# Redesigning a nanobody against a Hibiscus trionum protein

The target was an endonuclease/exonuclease/phosphatase domain-containing protein from Hibiscus trionum.

Target sequence: MRLLSWNVWGLGKPRTVGRLRDFLRDVNPSVVFLIETKLHTDEMMKVRKRCGFPNGVEVGSRGRSGGLCLGWRDGCQISLRSFSVRHIDFMVFDDGSGRGGVALVFIELRRNKIGGHRGTCYDS

Starting nanobody, numbered sequentially along the chain: DVQLQESGGGLVQAGGSLRLSCAASGSTSSIFLMGWWRQAPGKEREFVARIIKNGSTELADSVKGRFTISIDSAENTLALQMNRLKPEDTAVYYCFAQTSREYWGQGTQVTVSS

The predicted pose of the binder on its target:
């Protein structure tokens, strides 16, 4: 199972969404966590599905910043425990067999610095 | 699998109230989030409200202060209390449940006349 965390720096333009789709196709993660979407819940749900993630949870942006999206492919076993404007806390189960899950808390850190790095990929 | 059955829709005058209910059956222990989405004629489906089983809620800005979402855990029944209804609230309202997959009800019509 592959998990990707990625800062998208806003998804308001169709070209940005197209670039995200291409990137996600190349990485091919089973679970994706996007931050700084800058979209409302309705808009982000549509973008997530267009990017090939039929399942997910969105937290709409507040004001000019923020926005979270957790998305996953069919067959992934996900259980959401909590979320807020800056975090999503969830369990991932490896094969759906009822084995113990791995708890993951993705937290958007303070946005006070822009670097060249936009995300992290986790392989399990 | 999860099955969802909405009820409580109807015709109401502007300023009035309605209460929608959604009964969940099947593999309901796997549900971690329930909510309501709506679709007006000629428009795309839009988010209205959702609740996590731990009680956390979110409402769309257009309904904050007018709608309340709740869940009766004893009966696995989701409710949407809609007060001070406006003609703009006219839509088919769909119950939504999230497990590892999403599940949708068949929808219930709400019509608000002026």
């Amino acid at each position: 199972m592959r998990l990707l965390s990625w800062n998208v720096w806003g998804l308001g333009k169709p070209r940005t969404v197209g670039r995200l789709r291409d990137f996600l196709r190349d990485v091919n993660p089973s679970v994706v966590f996007l931050i700084e979407t800058k979209l409302h819940t309705d808009e982000m749900m549509k973008v997530r599905k267009r990017c090939g993630f039929p399942n997910g949870v969105e937290v709409g942006s507040r004001g000019r910043s923020g926005g979270l999206c957790l998305g996953w492919r069919d067959g992934c076993q996900i259980s959401l425990r909590s979320f807020s404007v800056r975090h999503i806390d969830f369990m991932v189960f490896d094969d759906g067999s009822g084995r113990g899950g791995v708890a993951l808390v993705f937290i958007e850190l303070r946005r006070n610095k822009i670097g060249g790095h936009r995300g992290t990929c986790y392989d399990s | 699998d999860v099955q969802l059955q909405e009820s409580g829709g109807g015709l109401v005058q502007a300023g009035g109230s309605l209460r929608l209910s959604c009964a969940a059956s099947g593999s309901t222990s796997s549900i971690f989030l329930m909510g309501w989405w709506r679709q007006a004629p000629g428009k795309e489906r839009e988010f209205v409200a959702r609740i996590i089983k731990n009680g956390s809620t979110e409402l769309a800005d257009s309904v904050k202060g007018r709608f309340t979402i709740s869940i009766d855990s004893a009966e696995n029944t989701l409710a949407l209390q809609m007060n001070r209804l406006k003609p703009e609230d006219t839509a088919v309202y769909y119950c939504f449940a999230q497990t590892s997959r999403e599940y949708w009800g068949q929808g219930t019509q709400v019509t608000v006349s002026s």

All structures, and all gains, losses and ties, were computed rather than measured.

## Candidate 1

The first replacement was tyrosine in place of binder Phe96, a CDR3 residue with no stable target contact. Predicted binding proved level with the starting design, which remained the reference, meaning the best design so far. Tyrosine made no stable contact either, so its hydroxyl probably had little to engage.

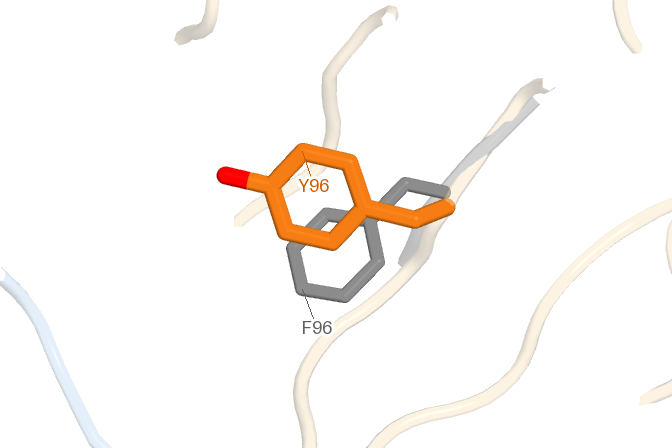
Tyrosine (orange) in place of Phe96 (gray), with no target residue (blue in other close-ups) near enough to draw. Only one of the repeated predictions is pictured each time, with dashes for its possible hydrogen bonds; the text follows the consensus of the predictions, so the two can differ.

## Candidate 2

The binder received isoleucine in place of Arg50 and valine in place of Ile52 in CDR2, plus lysine in place of Ser100 in CDR3. Arg50 and Ile52 had rested against target Phe83. Arg50 had also hydrogen-bonded to the backbone of target Glu58, and Ser100 to target Trp72, Cys76 and Ile78.

The prediction flagged a possible large loss of affinity. No reliable binding arrangement emerged, and the effects of the three replacements could not be separated.

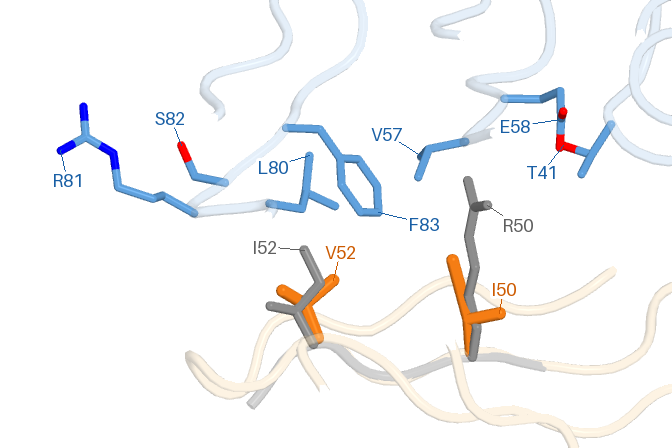
Isoleucine in place of Arg50 and valine in place of Ile52, overlaid on the reference pose near target Glu58 and Phe83.

## Candidate 3

This candidate put aspartate in place of binder Arg50, leucine in place of Thr99 and tryptophan in place of Ser100. Arg50 and Ser100 had bonded to the target backbone, while Thr99 in CDR3 had grazed target Trp72 and Ile78.

The computed outcome was a large loss of binding. The nanobody could not be placed with confidence; the charge reversal, the bulkier loop or both may have contributed.

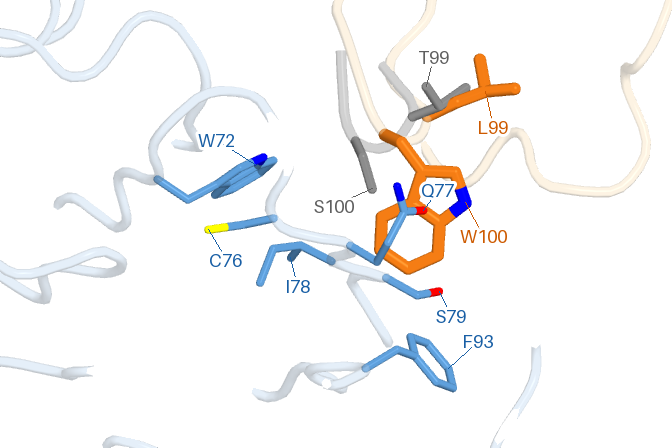
Tryptophan in place of Ser100 and leucine in place of Thr99, overlaid on the reference pose near target Trp72, Gln77 and Ile78.

## Candidate 4

Leucine went in place of the binder's own Glu58, a CDR2 residue that had hydrogen-bonded to target Thr41. Next to the reference, this variant was predicted to bind far worse. It yielded no trustworthy pose, but leucine's side chain cannot form hydrogen bonds, suggesting that the polar link mattered.

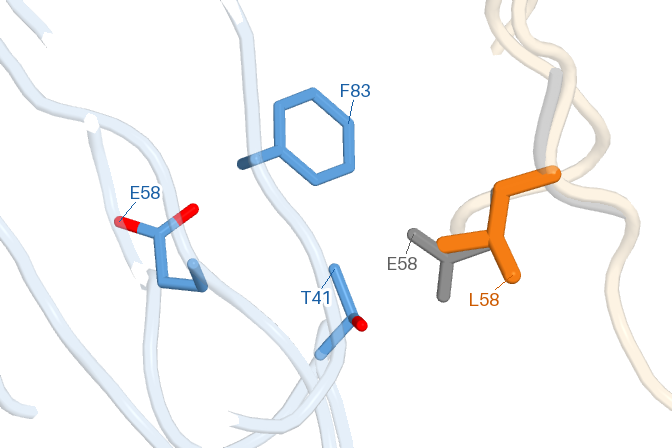
Leucine in place of binder Glu58, overlaid on the reference pose near target Thr41, Glu58 and Phe83.

## Candidate 5

The binder took asparagine in place of Arg50, threonine in place of Gln98 and tryptophan in place of Ser100. Gln98 in CDR3 had brushed target Asn55, Gly56 and Trp72, while the other two had bonded to the target backbone.

When binding was modelled, the result was a loss relative to the reference. Thr98 packed against target Trp72, but Asn50 found no lasting partner, and Trp100 lacked serine's bonds to target Cys76 and Ile78. These losses may have outweighed new contacts, including a salt bridge from binder Glu102 to target Arg48.

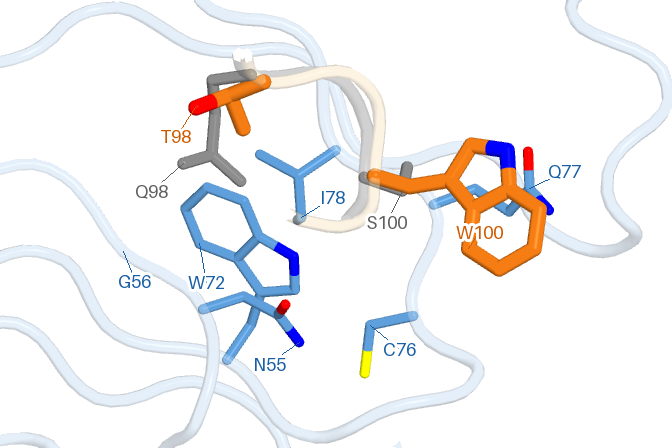
Tryptophan in place of Ser100 and threonine in place of Gln98, near target Asn55, Trp72 and Gln77.

## Candidate 6

This binder carried histidine in place of Arg50, glutamine in place of Asn54 in CDR2, and lysine in place of Arg101 in CDR3. Arg50 and Asn54 had bonded to the target backbone at Glu58 and Arg81 respectively; Arg101 had skimmed target Asn55.

A possible affinity gain was flagged in the prediction, and this became the reference. His50 lay against target Phe83, while Gln54 and Lys101 made only light contact. Binder Leu33 now met target Val57, and binder Ser56 packed against target Phe83 and bonded to its backbone. The shorter histidine may have let CDR2 settle against the target's strands, though the gain belonged to the trio.

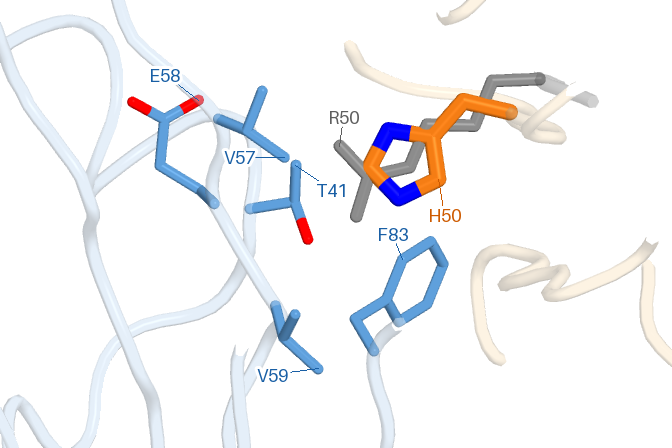
Histidine in place of Arg50, near target Val57, Glu58 and Phe83.

## Candidate 7

Tyrosine went in place of binder Glu58, which had hydrogen-bonded to target Thr41 and the Gly60 backbone while touching Val59 and Phe83. The outcome was a large loss of predicted binding.

Tyrosine kept most of those contacts and reached target Arg62, but the Thr41 bond vanished, as did contacts from binder Gln98 and Ser100 to target Trp72. Extra packing apparently could not substitute for glutamate's polar link.

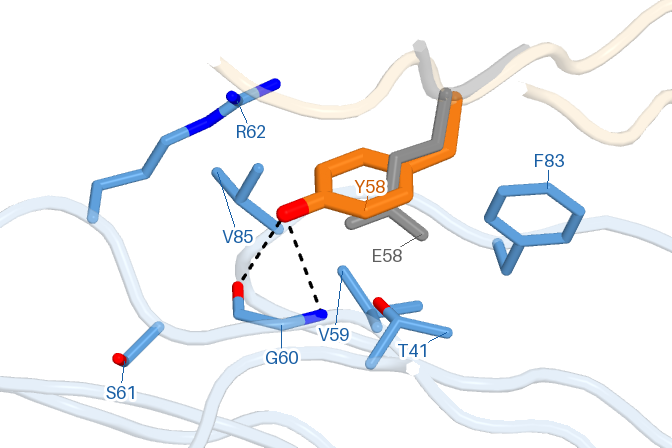
Tyrosine in place of binder Glu58, near target Thr41, Val59, Arg62 and Phe83.

## Candidate 8

Glycine went in place of binder Thr99, which had only grazed target Trp72 and Ile78. Compared with the reference, this variant was predicted to bind better, and it was carried forward.

Gly99 hardly touched the target, but binder Phe32 gained contact with target Val57, His50 with the target Glu58 backbone, and Ile52 with target Arg81. Binder Ser100 lost hydrogen bonds, while a like-charge approach between binder Lys64 and target Arg62 disappeared. Glycine's flexibility probably allowed a better fit elsewhere.

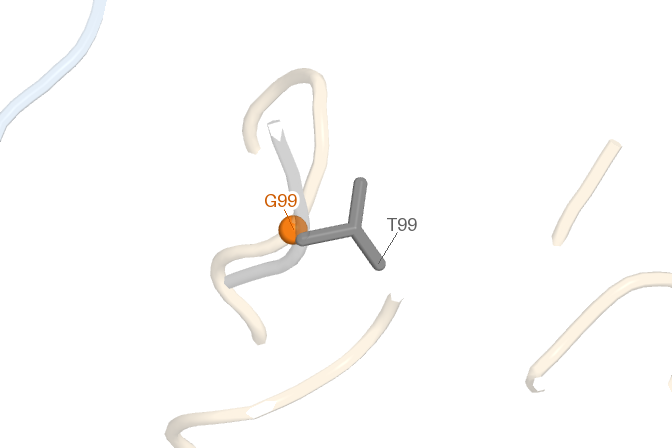
Glycine in place of Thr99, with no target residue near enough to draw.

## Candidate 9

Glutamine went in place of binder Glu102, a CDR3 residue salt-bridged to Lys49 on a target helix. Modelling of binding returned a large loss relative to the reference. No dependable pose was found. Glutamine is similar in size to glutamate but neutral, which pointed to the negative charge as the important feature.

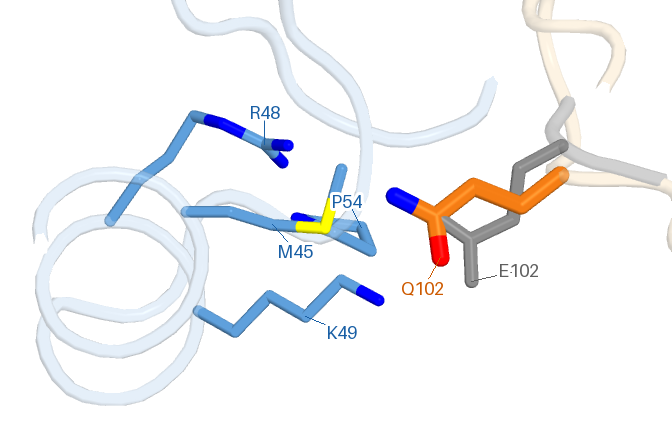
Glutamine in place of Glu102, overlaid on the reference pose near target Met45, Arg48 and Lys49.

## Candidate 10

The binder's CDR2 received arginine in place of His50, glycine in place of Gln54 and leucine in place of Glu58. On the target, histidine had bonded to the Glu58 backbone, glutamine had touched Arg81, and glutamate had bonded to Thr41 and Gly60.

The calculation flagged a possible steep drop in affinity, and the binding geometry was uncertain. Leucine alone had been damaging in candidate 4, making it a plausible contributor.

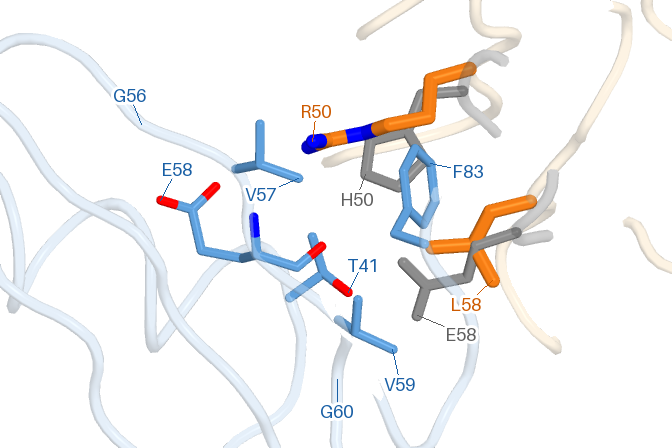
Leucine in place of binder Glu58 and arginine in place of His50, near target Thr41, Glu58 and Phe83.

## Candidate 11

Alanine went in place of binder Ser56 in CDR2, which had touched target Ser82 and Phe83 and bonded to the latter's backbone. The predicted outcome was no real change in binding, so serine stayed. Alanine retained only the packing against Phe83, suggesting that the hydrogen bond added little.

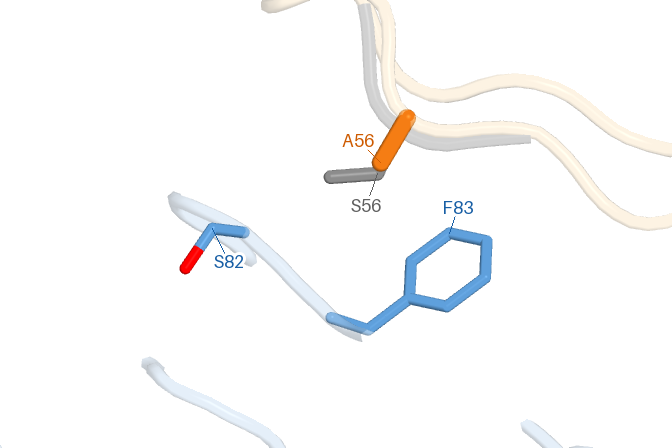
Alanine in place of Ser56, beside target Ser82 and Phe83.

## Candidate 12

Tryptophan went in place of binder Ile52, which had lain along the target strand from Leu80 to Phe83. Beside the reference, this variant was expected to bind worse.

Tryptophan reached target Val57 but left Arg81 and Ser82, while binder Leu33 lost its Val57 contact and binder His50 its hydrogen bond. The large ring probably displaced its neighbours.

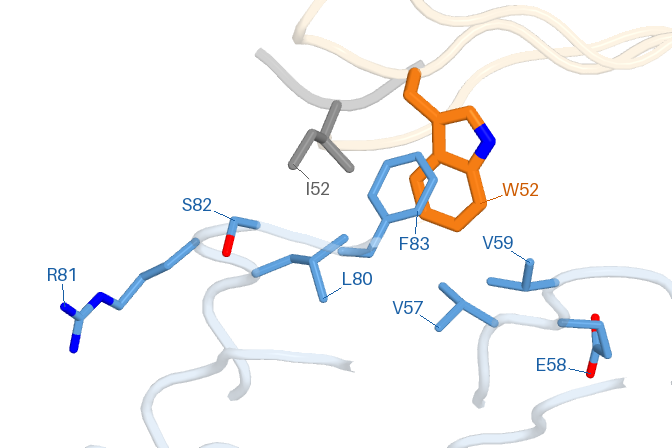
Tryptophan in place of Ile52, near target Val57, Leu80 and Phe83.

## Candidate 13

Isoleucine went in place of binder Ser100, which by now only skimmed target Asn55. Binding was computed, and the result was a large loss against the reference.

Isoleucine made the same faint contact, and binder Phe32 lost touch with target Val57. The contacts did not explain so large an effect.

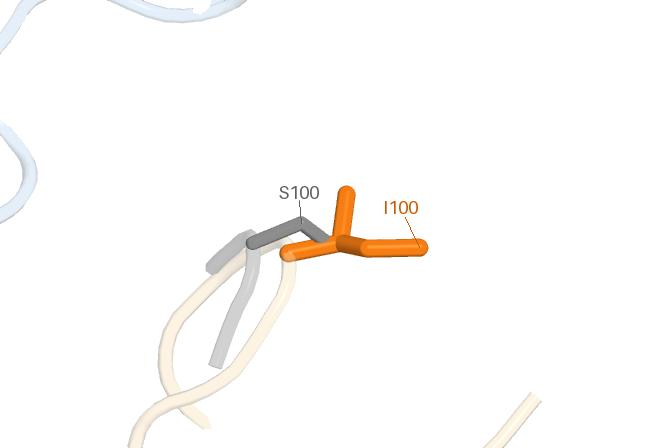
Isoleucine in place of Ser100, with no target residue near enough to draw.

## Candidate 14

The binder took tyrosine in place of Phe32 in CDR1, leucine in place of Ile52 and leucine in place of Phe96. Phe32 had covered a hydrophobic target patch including Val57, Trp72, Ile78 and Leu80. Ile52 had lined the target's Leu80 to Phe83 strand, and Phe96 had come to rest on target Met45.

The prediction flagged the set as possibly neutral for affinity, and the reference stood. Tyr32 kept target Trp72 and Leu80 and bonded to the Gly56 backbone, Leu52 kept most strand contacts, and Leu96 scarcely reached Met45. Small gains and losses may have cancelled.

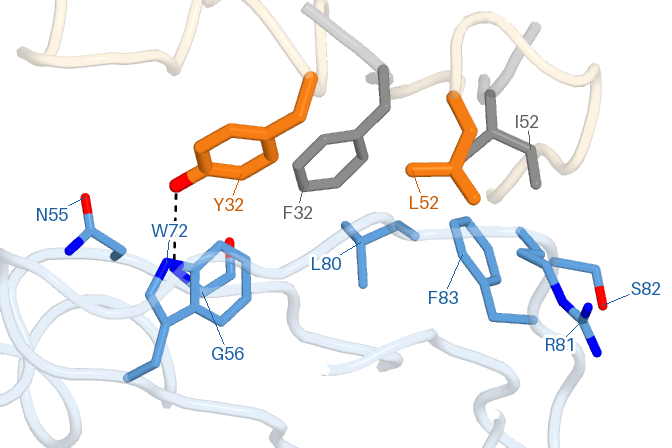
Tyrosine in place of Phe32 and leucine in place of Ile52, near target Gly56, Trp72, Leu80 and Phe83.

## Candidate 15

Valine went in place of binder Lys101, which had lightly touched target Asn55. The modelled outcome was essentially unchanged binding, and lysine was retained. Valine merely brushed target Asn55 and Asp74, consistent with a position at the edge of the interface.

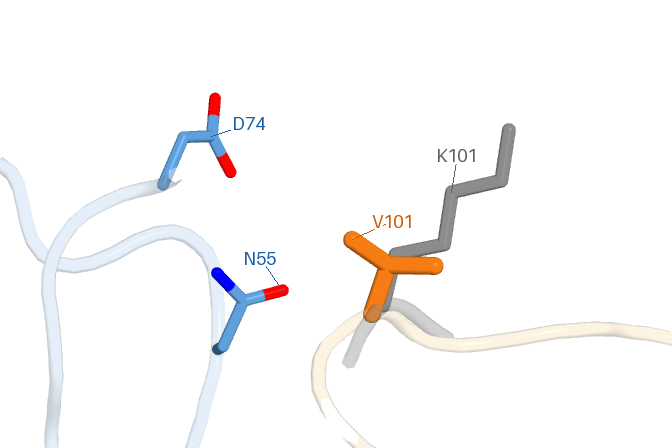
Valine in place of Lys101, near target Asn55 and Asp74.

## Candidate 16

Methionine went in place of binder Phe32, whose ring had contacted target Val57, Trp72, Ile78, Ser79 and Leu80. Set against the reference, this variant was predicted to bind better, and it became the new reference.

Methionine kept Trp72, Ile78 and Leu80. Target Leu80 also gained packing from binder Leu33 and a backbone hydrogen bond from binder Gln54, although a few contacts elsewhere were lost. A flexible hydrophobic chain may have fitted the patch while letting its neighbours approach.

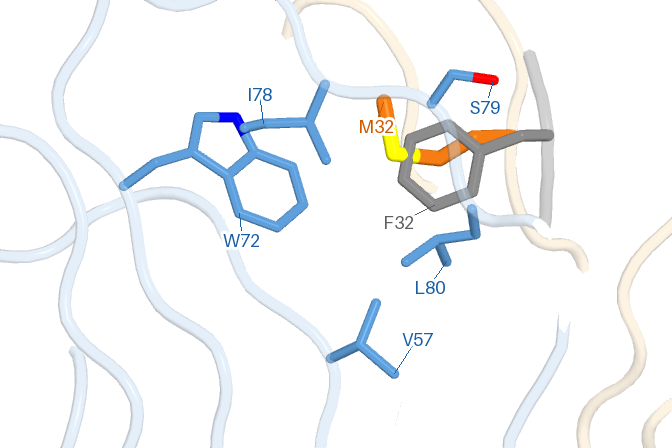
Methionine in place of Phe32, near target Trp72, Ile78 and Leu80.

## Candidate 17

Arginine went in place of binder His50, which had touched target Phe83 and bonded to the target Glu58 backbone. The estimate of binding showed a large loss relative to the reference.

Arginine kept both contacts and added a salt bridge to target Glu58. However, binder Trp37 lost contact with target Asp42, and binder Gln98 lost its bond to target Gly56. The longer side chain may have disturbed the wider fit by more than a salt bridge could repay.

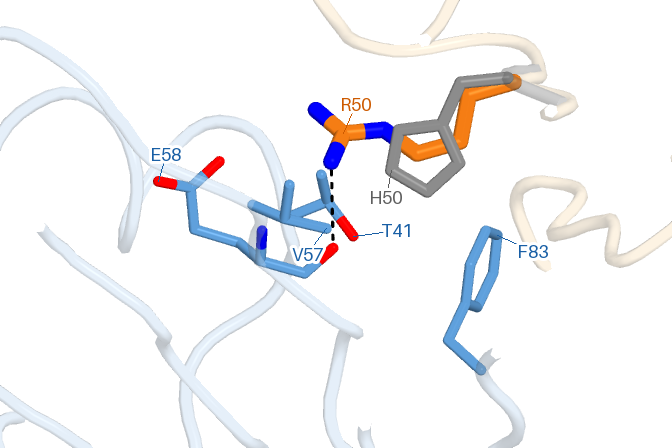
Arginine in place of His50, near target Thr41, Glu58 and Phe83.

## Candidate 18

Isoleucine went in place of binder Gln54, which had bonded to the backbone of target Leu80 and leaned on Arg81. The prediction flagged a possible large affinity loss. Isoleucine held no stable contact, probably because it lacked both glutamine's reach and its hydrogen-bonding amide.

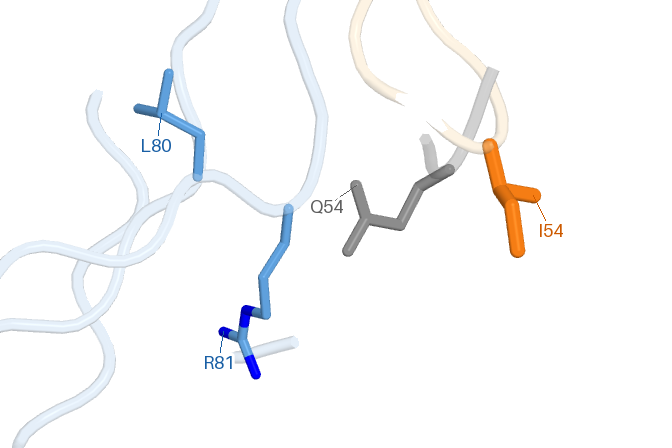
Isoleucine in place of Gln54, near target Leu80 and Arg81.

## The best design and what the predictions favored

Candidate 16 was the best overall, with a confidently modelled interface and far better predicted binding than the start. It carried methionine in place of Phe32, histidine in place of Arg50, glutamine in place of Asn54, glycine in place of Thr99 and lysine in place of Arg101.

Final sequence: DVQLQESGGGLVQAGGSLRLSCAASGSTSSIMLMGWWRQAPGKEREFVAHIIKQGSTELADSVKGRFTISIDSAENTLALQMNRLKPEDTAVYYCFAQGSKEYWGQGTQVTVSS

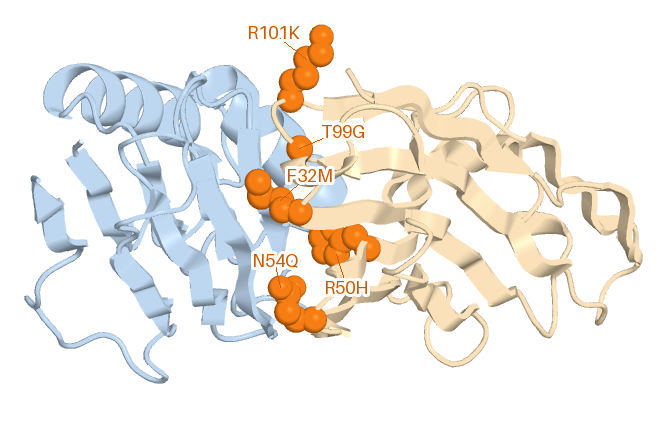
The final complex, with the target pale blue, the binder pale orange and the side chains that differ from the start as orange spheres.

The predictions favored two glutamates on the binder: Glu58, hydrogen-bonded to target Thr41 and Gly60, and Glu102, paired with target Arg48 and Lys49. Along the target's strands, they favored moderately sized hydrophobic side chains, with binder Met32, Leu33 and Ile52 together covering target Val57, Trp72, Ile78, Leu80 and Phe83. Beside these, they favored polar groups able to bond to the target backbone, namely a compact histidine at binder position 50 and an amide at 54. In CDR3, the small Gly99 and Ser100 were preferred despite little direct contact.

Binder framework residues Trp37, Glu44 and Phe47 met the target's helical stretch from Thr41 to Lys46, and binder Gln98 engaged target Asn55, Gly56 and Trp72, but none was tested alone. Binder positions 56, 96 and 101 tolerated the replacements tried.

The predictions argued against neutralizing binder Glu102, putting leucine or tyrosine at 58, arginine at 50 or tryptophan at 52, and placing isoleucine at 54 or 100. An added local contact was no guarantee of better predicted binding when contacts elsewhere gave way.